The target is a DinB-like domain-containing protein from Acidobacteriota, and the sequence shown may be a single domain of it.

Target sequence: MRIVDRNIACLRQALALVERLDDAAYTLSPPAIAPHKAGAHVRHVLEFYECFLDGLEEGLIDYDARKRDAALERSRAAARAKIEELMERLRTVRRLNAPVQVRMEDGDALLASSAGRELQVLSSHAVHHFALIALALRGLGMAVDPEFGMAPSTLRYLEARRAPEAA

The site combines helical target residues, including H128, A131, L132, A134, L135, R138, G139 and L158, with loop residues such as A32, I33, H36, G149 and M150. The binder is a 63-residue minibinder that meets this surface with its first two helices and the loop between them.

Starting binder sequence: FLAPFKLLNLGNPGDLNILRAYYHHMMHSPDLSKKEKKEFKKEFMARAKKELKKVGLTMKDFN

In silico complex, binder last:
Amino acid sequence: MRIVDRNIACLRQALALVERLDDAAYTLSPPAIAPHKAGAHVRHVLEFYECFLDGLEEGLIDYDARKRDAALERSRAAARAKIEELMERLRTVRRLNAPVQVRMEDGDALLASSAGRELQVLSSHAVHHFALIALALRGLGMAVDPEFGMAPSTLRYLEARRAPEAA
Amino acid sequence: FLAPFKLLNLGNPGDLNILRAYYHHMMHSPDLSKKEKKEFKKEFMARAKKELKKVGLTMKDFN
């Protein structure tokens, strides 16, 4: 699976989640594991993707200066719209070896990276937060789709091994 | 801080992965001080060792 397609698949998982949850499940912190809300993790993932795409245009990605958008945490409609926007923007990324400079996590110095390397990090970052969403939903007593939070390469592997069906 | 152990079945590989994600998240949280992270780690590791043993696993399986 190409790295761009892997990231689009991660966002497709987020889209399916946002469409499946009701507003309460999206915004509530489970009493047993408070500070974990599905919406906060979705917002966090989306802000990182947007920061990557915006910074790619300038060759500089500063994840510590990412723009915060609280609506993404509170509104499933805002999250859906942003996910669809980011998926469309990801489809335009062509040069995976394009050099970028990256700052993250109290870094005083920029680190050399590439668009493709950052996309690899972003997909792993998304899957990590999906695991935390699964935990949050467990805390609310909700069933979680068994495929949710699987790495996109794992999902593609499983789909390829299923018996073929008539289209 | 230890509620995930009540919510997860550590004999399930998927749930074990969720527990790993939770630990990593808490240890990198900007909302916890150095002291709070040390305390969390101590309590988490003690409870994890105990709960993994109940399902026939060890801390090697958590890594």

All structures and binding effects described here come from a model, so experiments might show something different. Each change is made to the binder, in the working design, meaning the best one so far.

What happens with L7Q and H24L? Binder L7, in helix 1, rests against target I33 and G139, and its backbone hydrogen-bonds to target R138. Binder H24, in helix 2, contacts target H128.

Result: The pair is predicted to impair binding severely and is discarded. The model cannot place the binder reliably, so new contacts are unknown. Polar glutamine may suit the nonpolar patch poorly, though either change could be responsible.

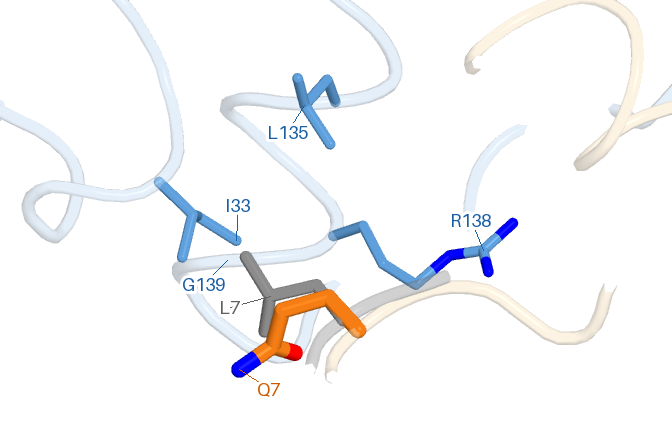
L7Q beside target I33, L135, R138 and G139, with the old side chain gray, the new one orange and target residues blue. Dashes in these pictures mark polar contacts in a single prediction; some don't hold up in repeat predictions, and the text doesn't count them.

How do A21Y and H25T fare? Both positions lie in helix 2 and touch target L132, and binder H25 also meets target H36.

Result: This design scores below the starting one, with no dependable binding arrangement. Tyrosine may be too large for the alanine's space, and threonine may fall short of the histidine's partners.

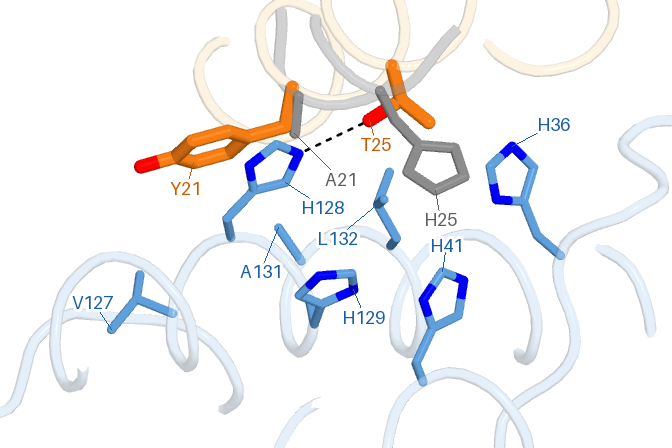
A21Y and H25T near target H36, H128, A131 and L132.

What follows from P4Y and I18W? Binder P4, in helix 1, lies against target I33 and L135, while binder I18 reaches the same leucine from helix 2.

Result: A much weaker binder is expected, and the starting design stays. The variant's placement is uncertain, but two large rings could plausibly crowd target L135.

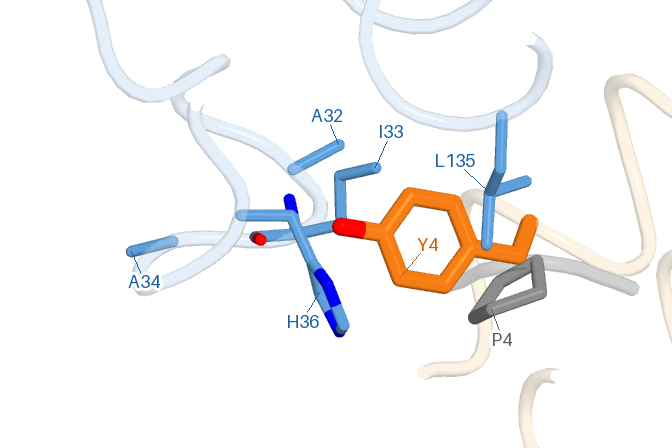
P4Y, overlaid on the earlier design's pose, with target A32, I33, H36 and L135.

What do L8M and H28M do? Binder L8, in the loop, packs against target L135, and binder H28, in helix 2, only grazes target E105.

Result: The changes are predicted to impair binding and are not kept. Binder M8 merely brushes target L135 and R138, and M28 finds no steady partner. Elsewhere, binder L7 trades target G139 for R138, binder I18 gains target A134, and binder N17 hydrogen-bonds to the backbone of target G149. Looser packing at position 8 may outweigh those gains.

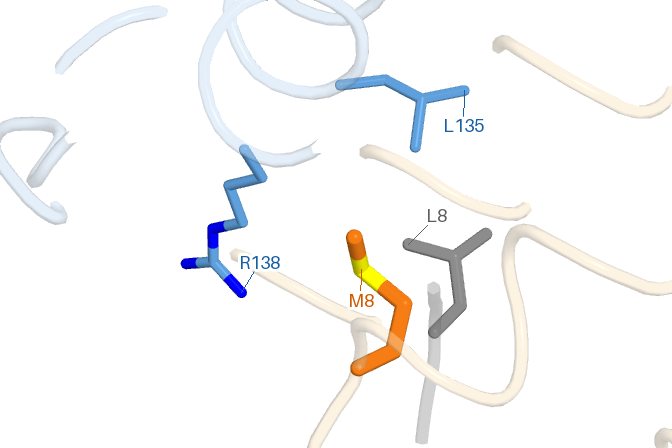
L8M beside target L135 and R138.

How does the design respond to Y22W and M26Q in helix 2? Binder Y22 sits against target H36 and L135, while binder M26 hardly reaches that histidine.

Result: It scores above the starting design and becomes the working design. Binder W22 keeps the same partners, and Q26 remains marginal. Tryptophan's broader ring may cover the patch more fully, although the unchanged contacts do not explain the gain or show which change supplies it.

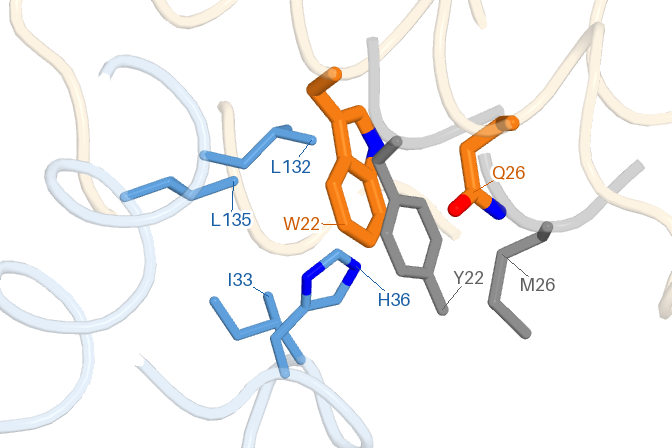
Y22W and M26Q with target I33, H36, L132 and L135.

What is the effect of L7F and I18M? Binder L7 now touches target L135 and G139 and keeps its backbone hydrogen bond to target R138. Binder I18 contacts target A134 and L135.

Result: Together they are predicted to improve binding, and both carry forward. Binder F7 retains those interactions and adds packing against target I33 and R138, while binder M18 also adds that arginine to its partners. Binder N17 gains a hydrogen bond to the backbone of target G149, and binder A21 and W22 pick up target A131 and I33, respectively. A flat ring and a flexible nonpolar chain probably fill the space around target L135 more completely.

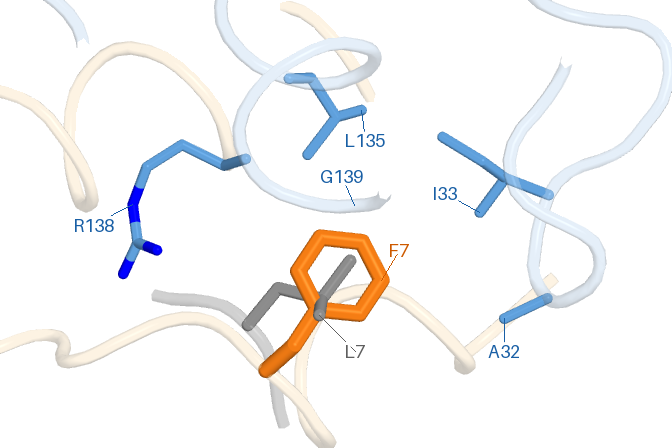
L7F among target A32, I33, L135, R138 and G139.

Where do A21T and W22L leave the design? Binder A21 lies against target A131 and L132, and binder W22 spans target I33, H36 and L135.

Result: It scores far below the working design. Binder T21 adds target H128, but binder L22 gives up target I33 and H36, touching P35 and L135. Binder N17 also loses its packing against target M150. The missing aromatic surface is a likely cost, and branched threonine may shift the helix.

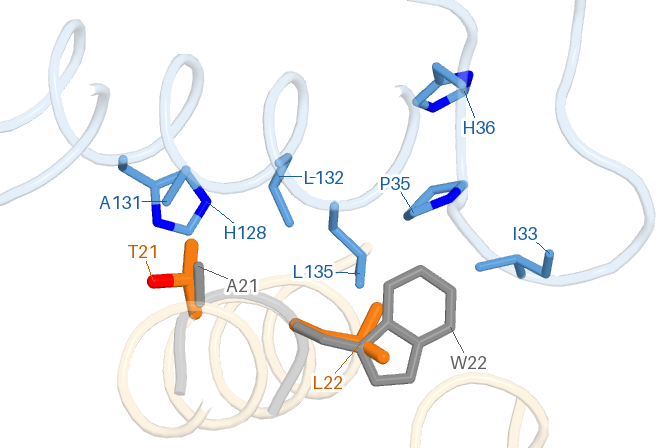
A21T and W22L near target I33, P35, H36, H128, L132 and L135.

What about D15Q with A21H? Binder D15, in helix 2, forms a salt bridge with target R138, and binder A21 faces target A131 and L132.

Result: This is expected to be a far weaker binder, and no reliable complex emerges. Neutral glutamine cannot preserve the charge pair, and histidine may crowd the target helix. Either could account for the loss.

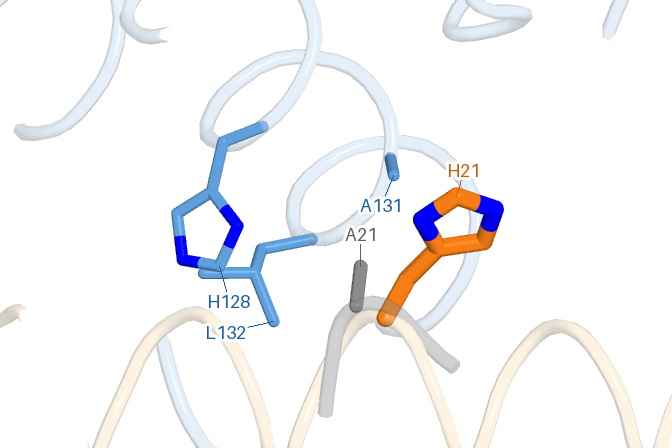
A21H beside target H128, A131 and L132.

How do A3S and A21M compare with the alanines they replace? Binder A3, in helix 1, touches target A32, while binder A21 touches target A131 and L132.

Result: The design scores far lower, leaving its contacts uncertain. Even flexible methionine may be too long for position 21, although serine's added polarity could also matter.

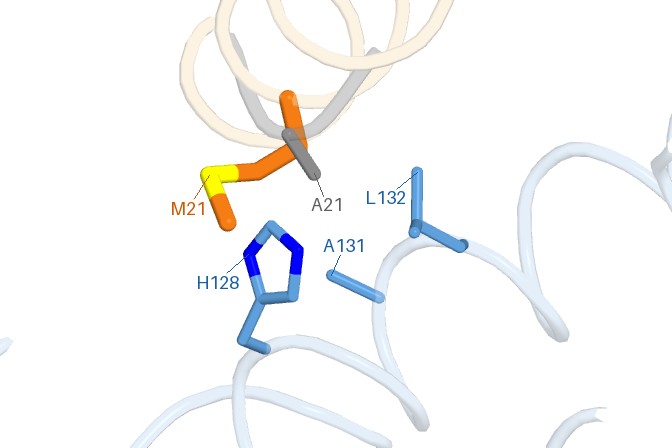
A21M with target H128, A131 and L132.

What comes of A3K and P13N? Binder A3 contacts target A32, and binder P13, early in helix 2, rests on target L158.

Result: These changes are predicted to impair binding greatly, and the model settles on no clear placement. Both put polar groups at small nonpolar contacts, which may be costly. Losing proline could also alter how the helix begins.

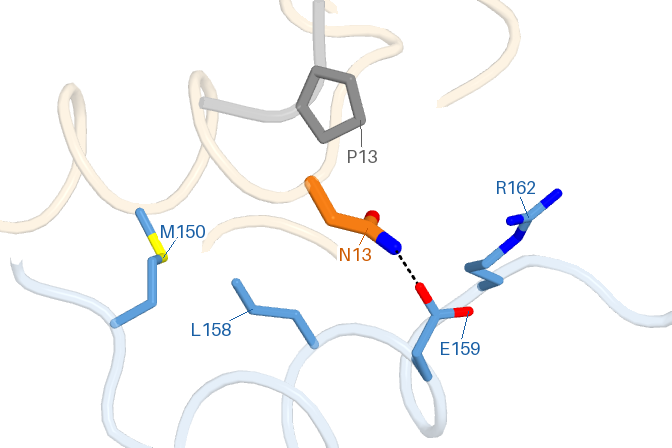
P13N near target M150, L158, E159 and R162.

What happens when K6D accompanies H24Y? Binder K6, in helix 1, has no lasting target contact, while binder H24 leans on target H128.

Result: A stronger binder is expected, and the working design takes both changes. Binder D6 still has no steady partner, and binder Y24 stays on target H128. Binder L8 gains target R138 as binder A21 loses target A131. Tyrosine may pack better against the histidine, but the charge reversal at position 6 could contribute indirectly.

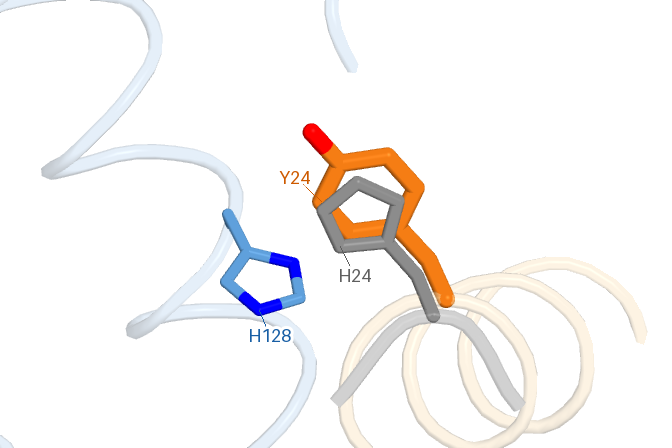
H24Y beside target H128.

How do N9D and Y23F affect the design? Binder N9, in the loop, skims target R138, and binder Y23, in helix 2, makes no consistent target contact.

Result: The design scores about level with the working design, which is retained. Binder D9 still only skims the arginine, and F23 gains no partner. A negative charge here seems too loosely engaged to add much.

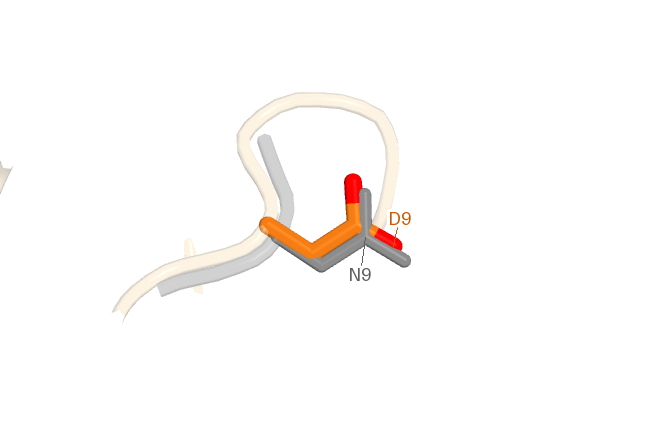
N9D, with no target residue near enough to be drawn.

What do A21I and Y24P bring? Binder A21 now contacts target L132, and binder Y24 contacts target H128.

Result: The pair is predicted to impair binding sharply, with no trustworthy view of the interface. Proline lacks the backbone hydrogen that a helix needs and may distort helix 2, while isoleucine adds bulk where space appears limited.

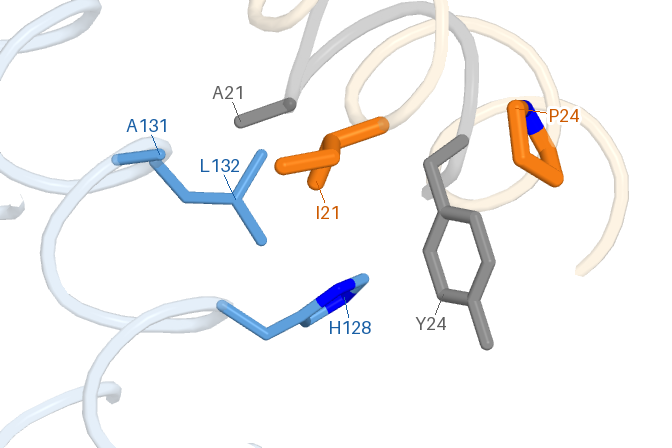
A21I and Y24P near target H128, A131 and L132.

How does a design with A21W and Q26Y fare? Binder A21 sits against target L132, while binder Q26 has only a glancing contact with target H36.

Result: It scores far below the working design and cannot be placed with confidence. Crowding by tryptophan would fit the other replacements of A21, though the tyrosine's role cannot be separated.

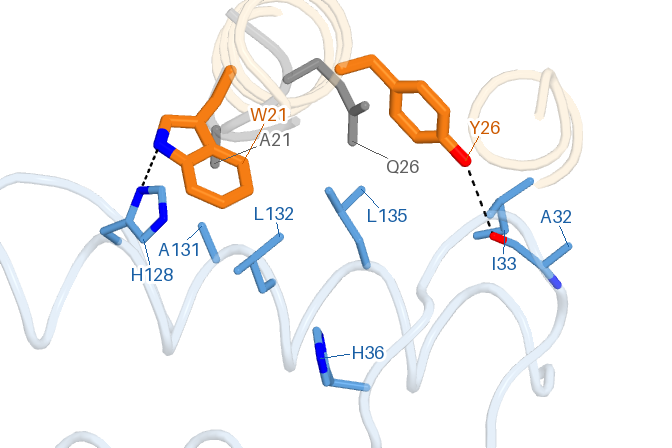
A21W and Q26Y with target I33, H36, H128, A131 and L132.

What follows from A3Q and L8I? Binder A3 meets target A32, and binder L8 packs against target L135 and R138.

Result: The model points to a much weaker binder. Binder Q3 still meets target A32, but binder I8 scarcely reaches either of leucine's partners, and binder N17 loses its hydrogen bond to target G149. Isoleucine branches closer to the backbone than leucine, so shape may matter here as well as hydrophobicity.

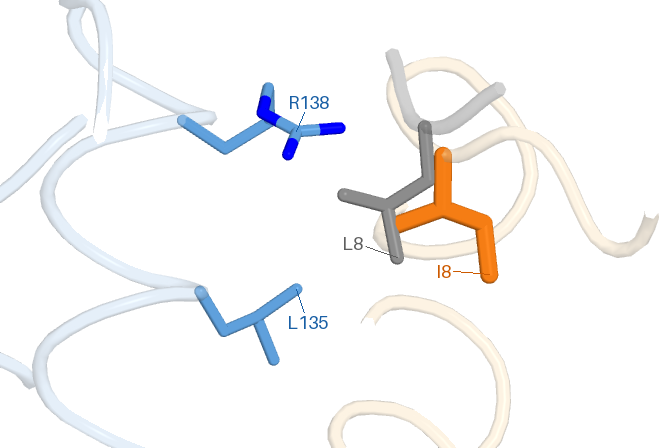
L8I beside target L135 and R138.

What is the effect of D15R and Y24W? Binder D15 pairs its charge with target R138, and binder Y24 lies against target H128.

Result: These changes are predicted to impair binding heavily, and the bound arrangement is unresolved. Arginine probably turns attraction to target R138 into repulsion. Whether tryptophan alone would suit position 24 remains open.

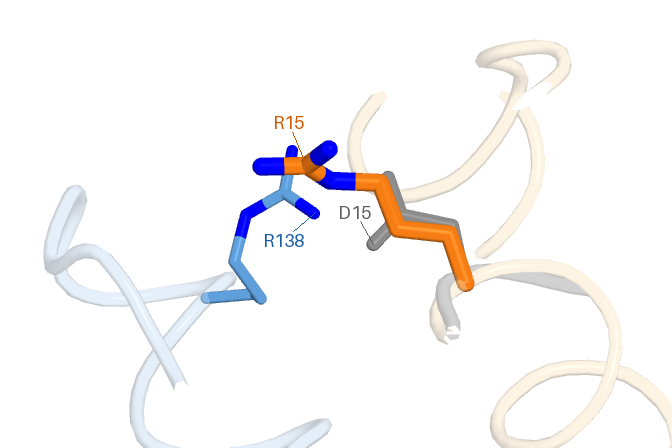
D15R, overlaid on the earlier design's pose, with target R138.

What happens with L8F and N17A? Binder L8 contacts target L135 and R138. Binder N17, in helix 2, touches target M150 and hydrogen-bonds to the backbone of target G149.

Result: The design scores far below the working design, without a dependable placement. Alanine cannot make a side-chain hydrogen bond, and phenylalanine may fit the leucine's space poorly, so both may contribute.

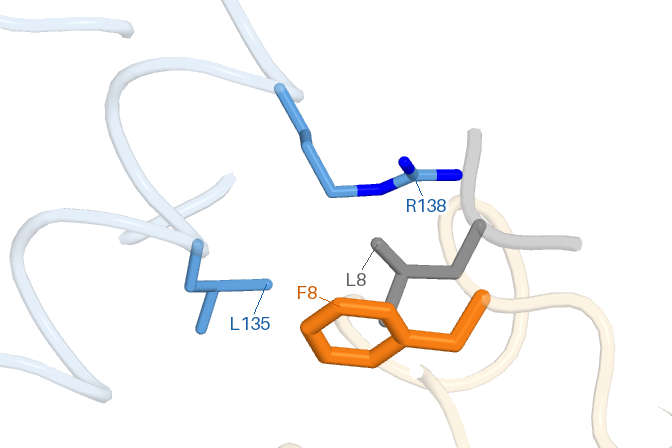
L8F beside target L135 and R138.

The best design overall carries K6D, L7F, I18M, Y22W, H24Y and M26Q. It scores far above the starting design, and its interface is predicted with confidence.

Final binder sequence: FLAPFDFLNLGNPGDLNMLRAWYYHQMHSPDLSKKEKKEFKKEFMARAKKELKKVGLTMKDFN

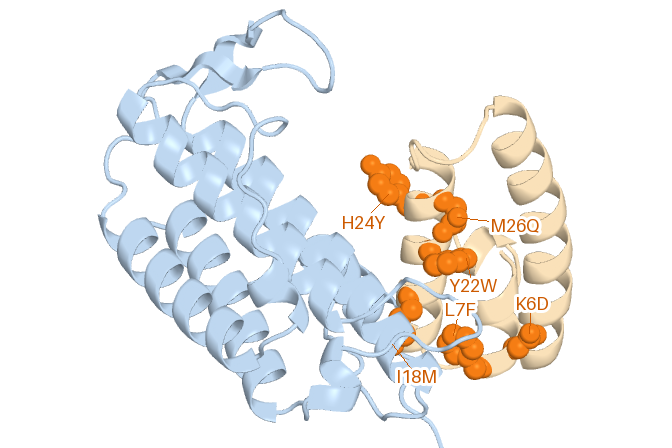
The final complex, with the target pale blue, the binder pale orange and side chains that differ from the start as orange spheres.

The predictions favor a binder that surrounds target L135 and neighboring I33 with nonpolar side chains: binder P4, aromatic F7 and W22, flexible M18, and leucine at position 8. Around this core, they favor a negative charge at binder position 15 for target R138, and asparagine at 17 for the backbone of target G149. Binder Y24 and H25 supply rings against target H128 and L132, while compact binder A3, P13 and A21 meet target A32, L158 and L132, respectively.

Because every design changes two residues, each single-position preference is an inference. The most consistent is to keep alanine at binder position 21, since every design with something larger there scores lower. The predictions also argue against reshaping binder L8, shrinking W22, removing or reversing the charge of D15, placing proline in the middle of helix 2, and putting polar side chains at positions 3, 7 or 13.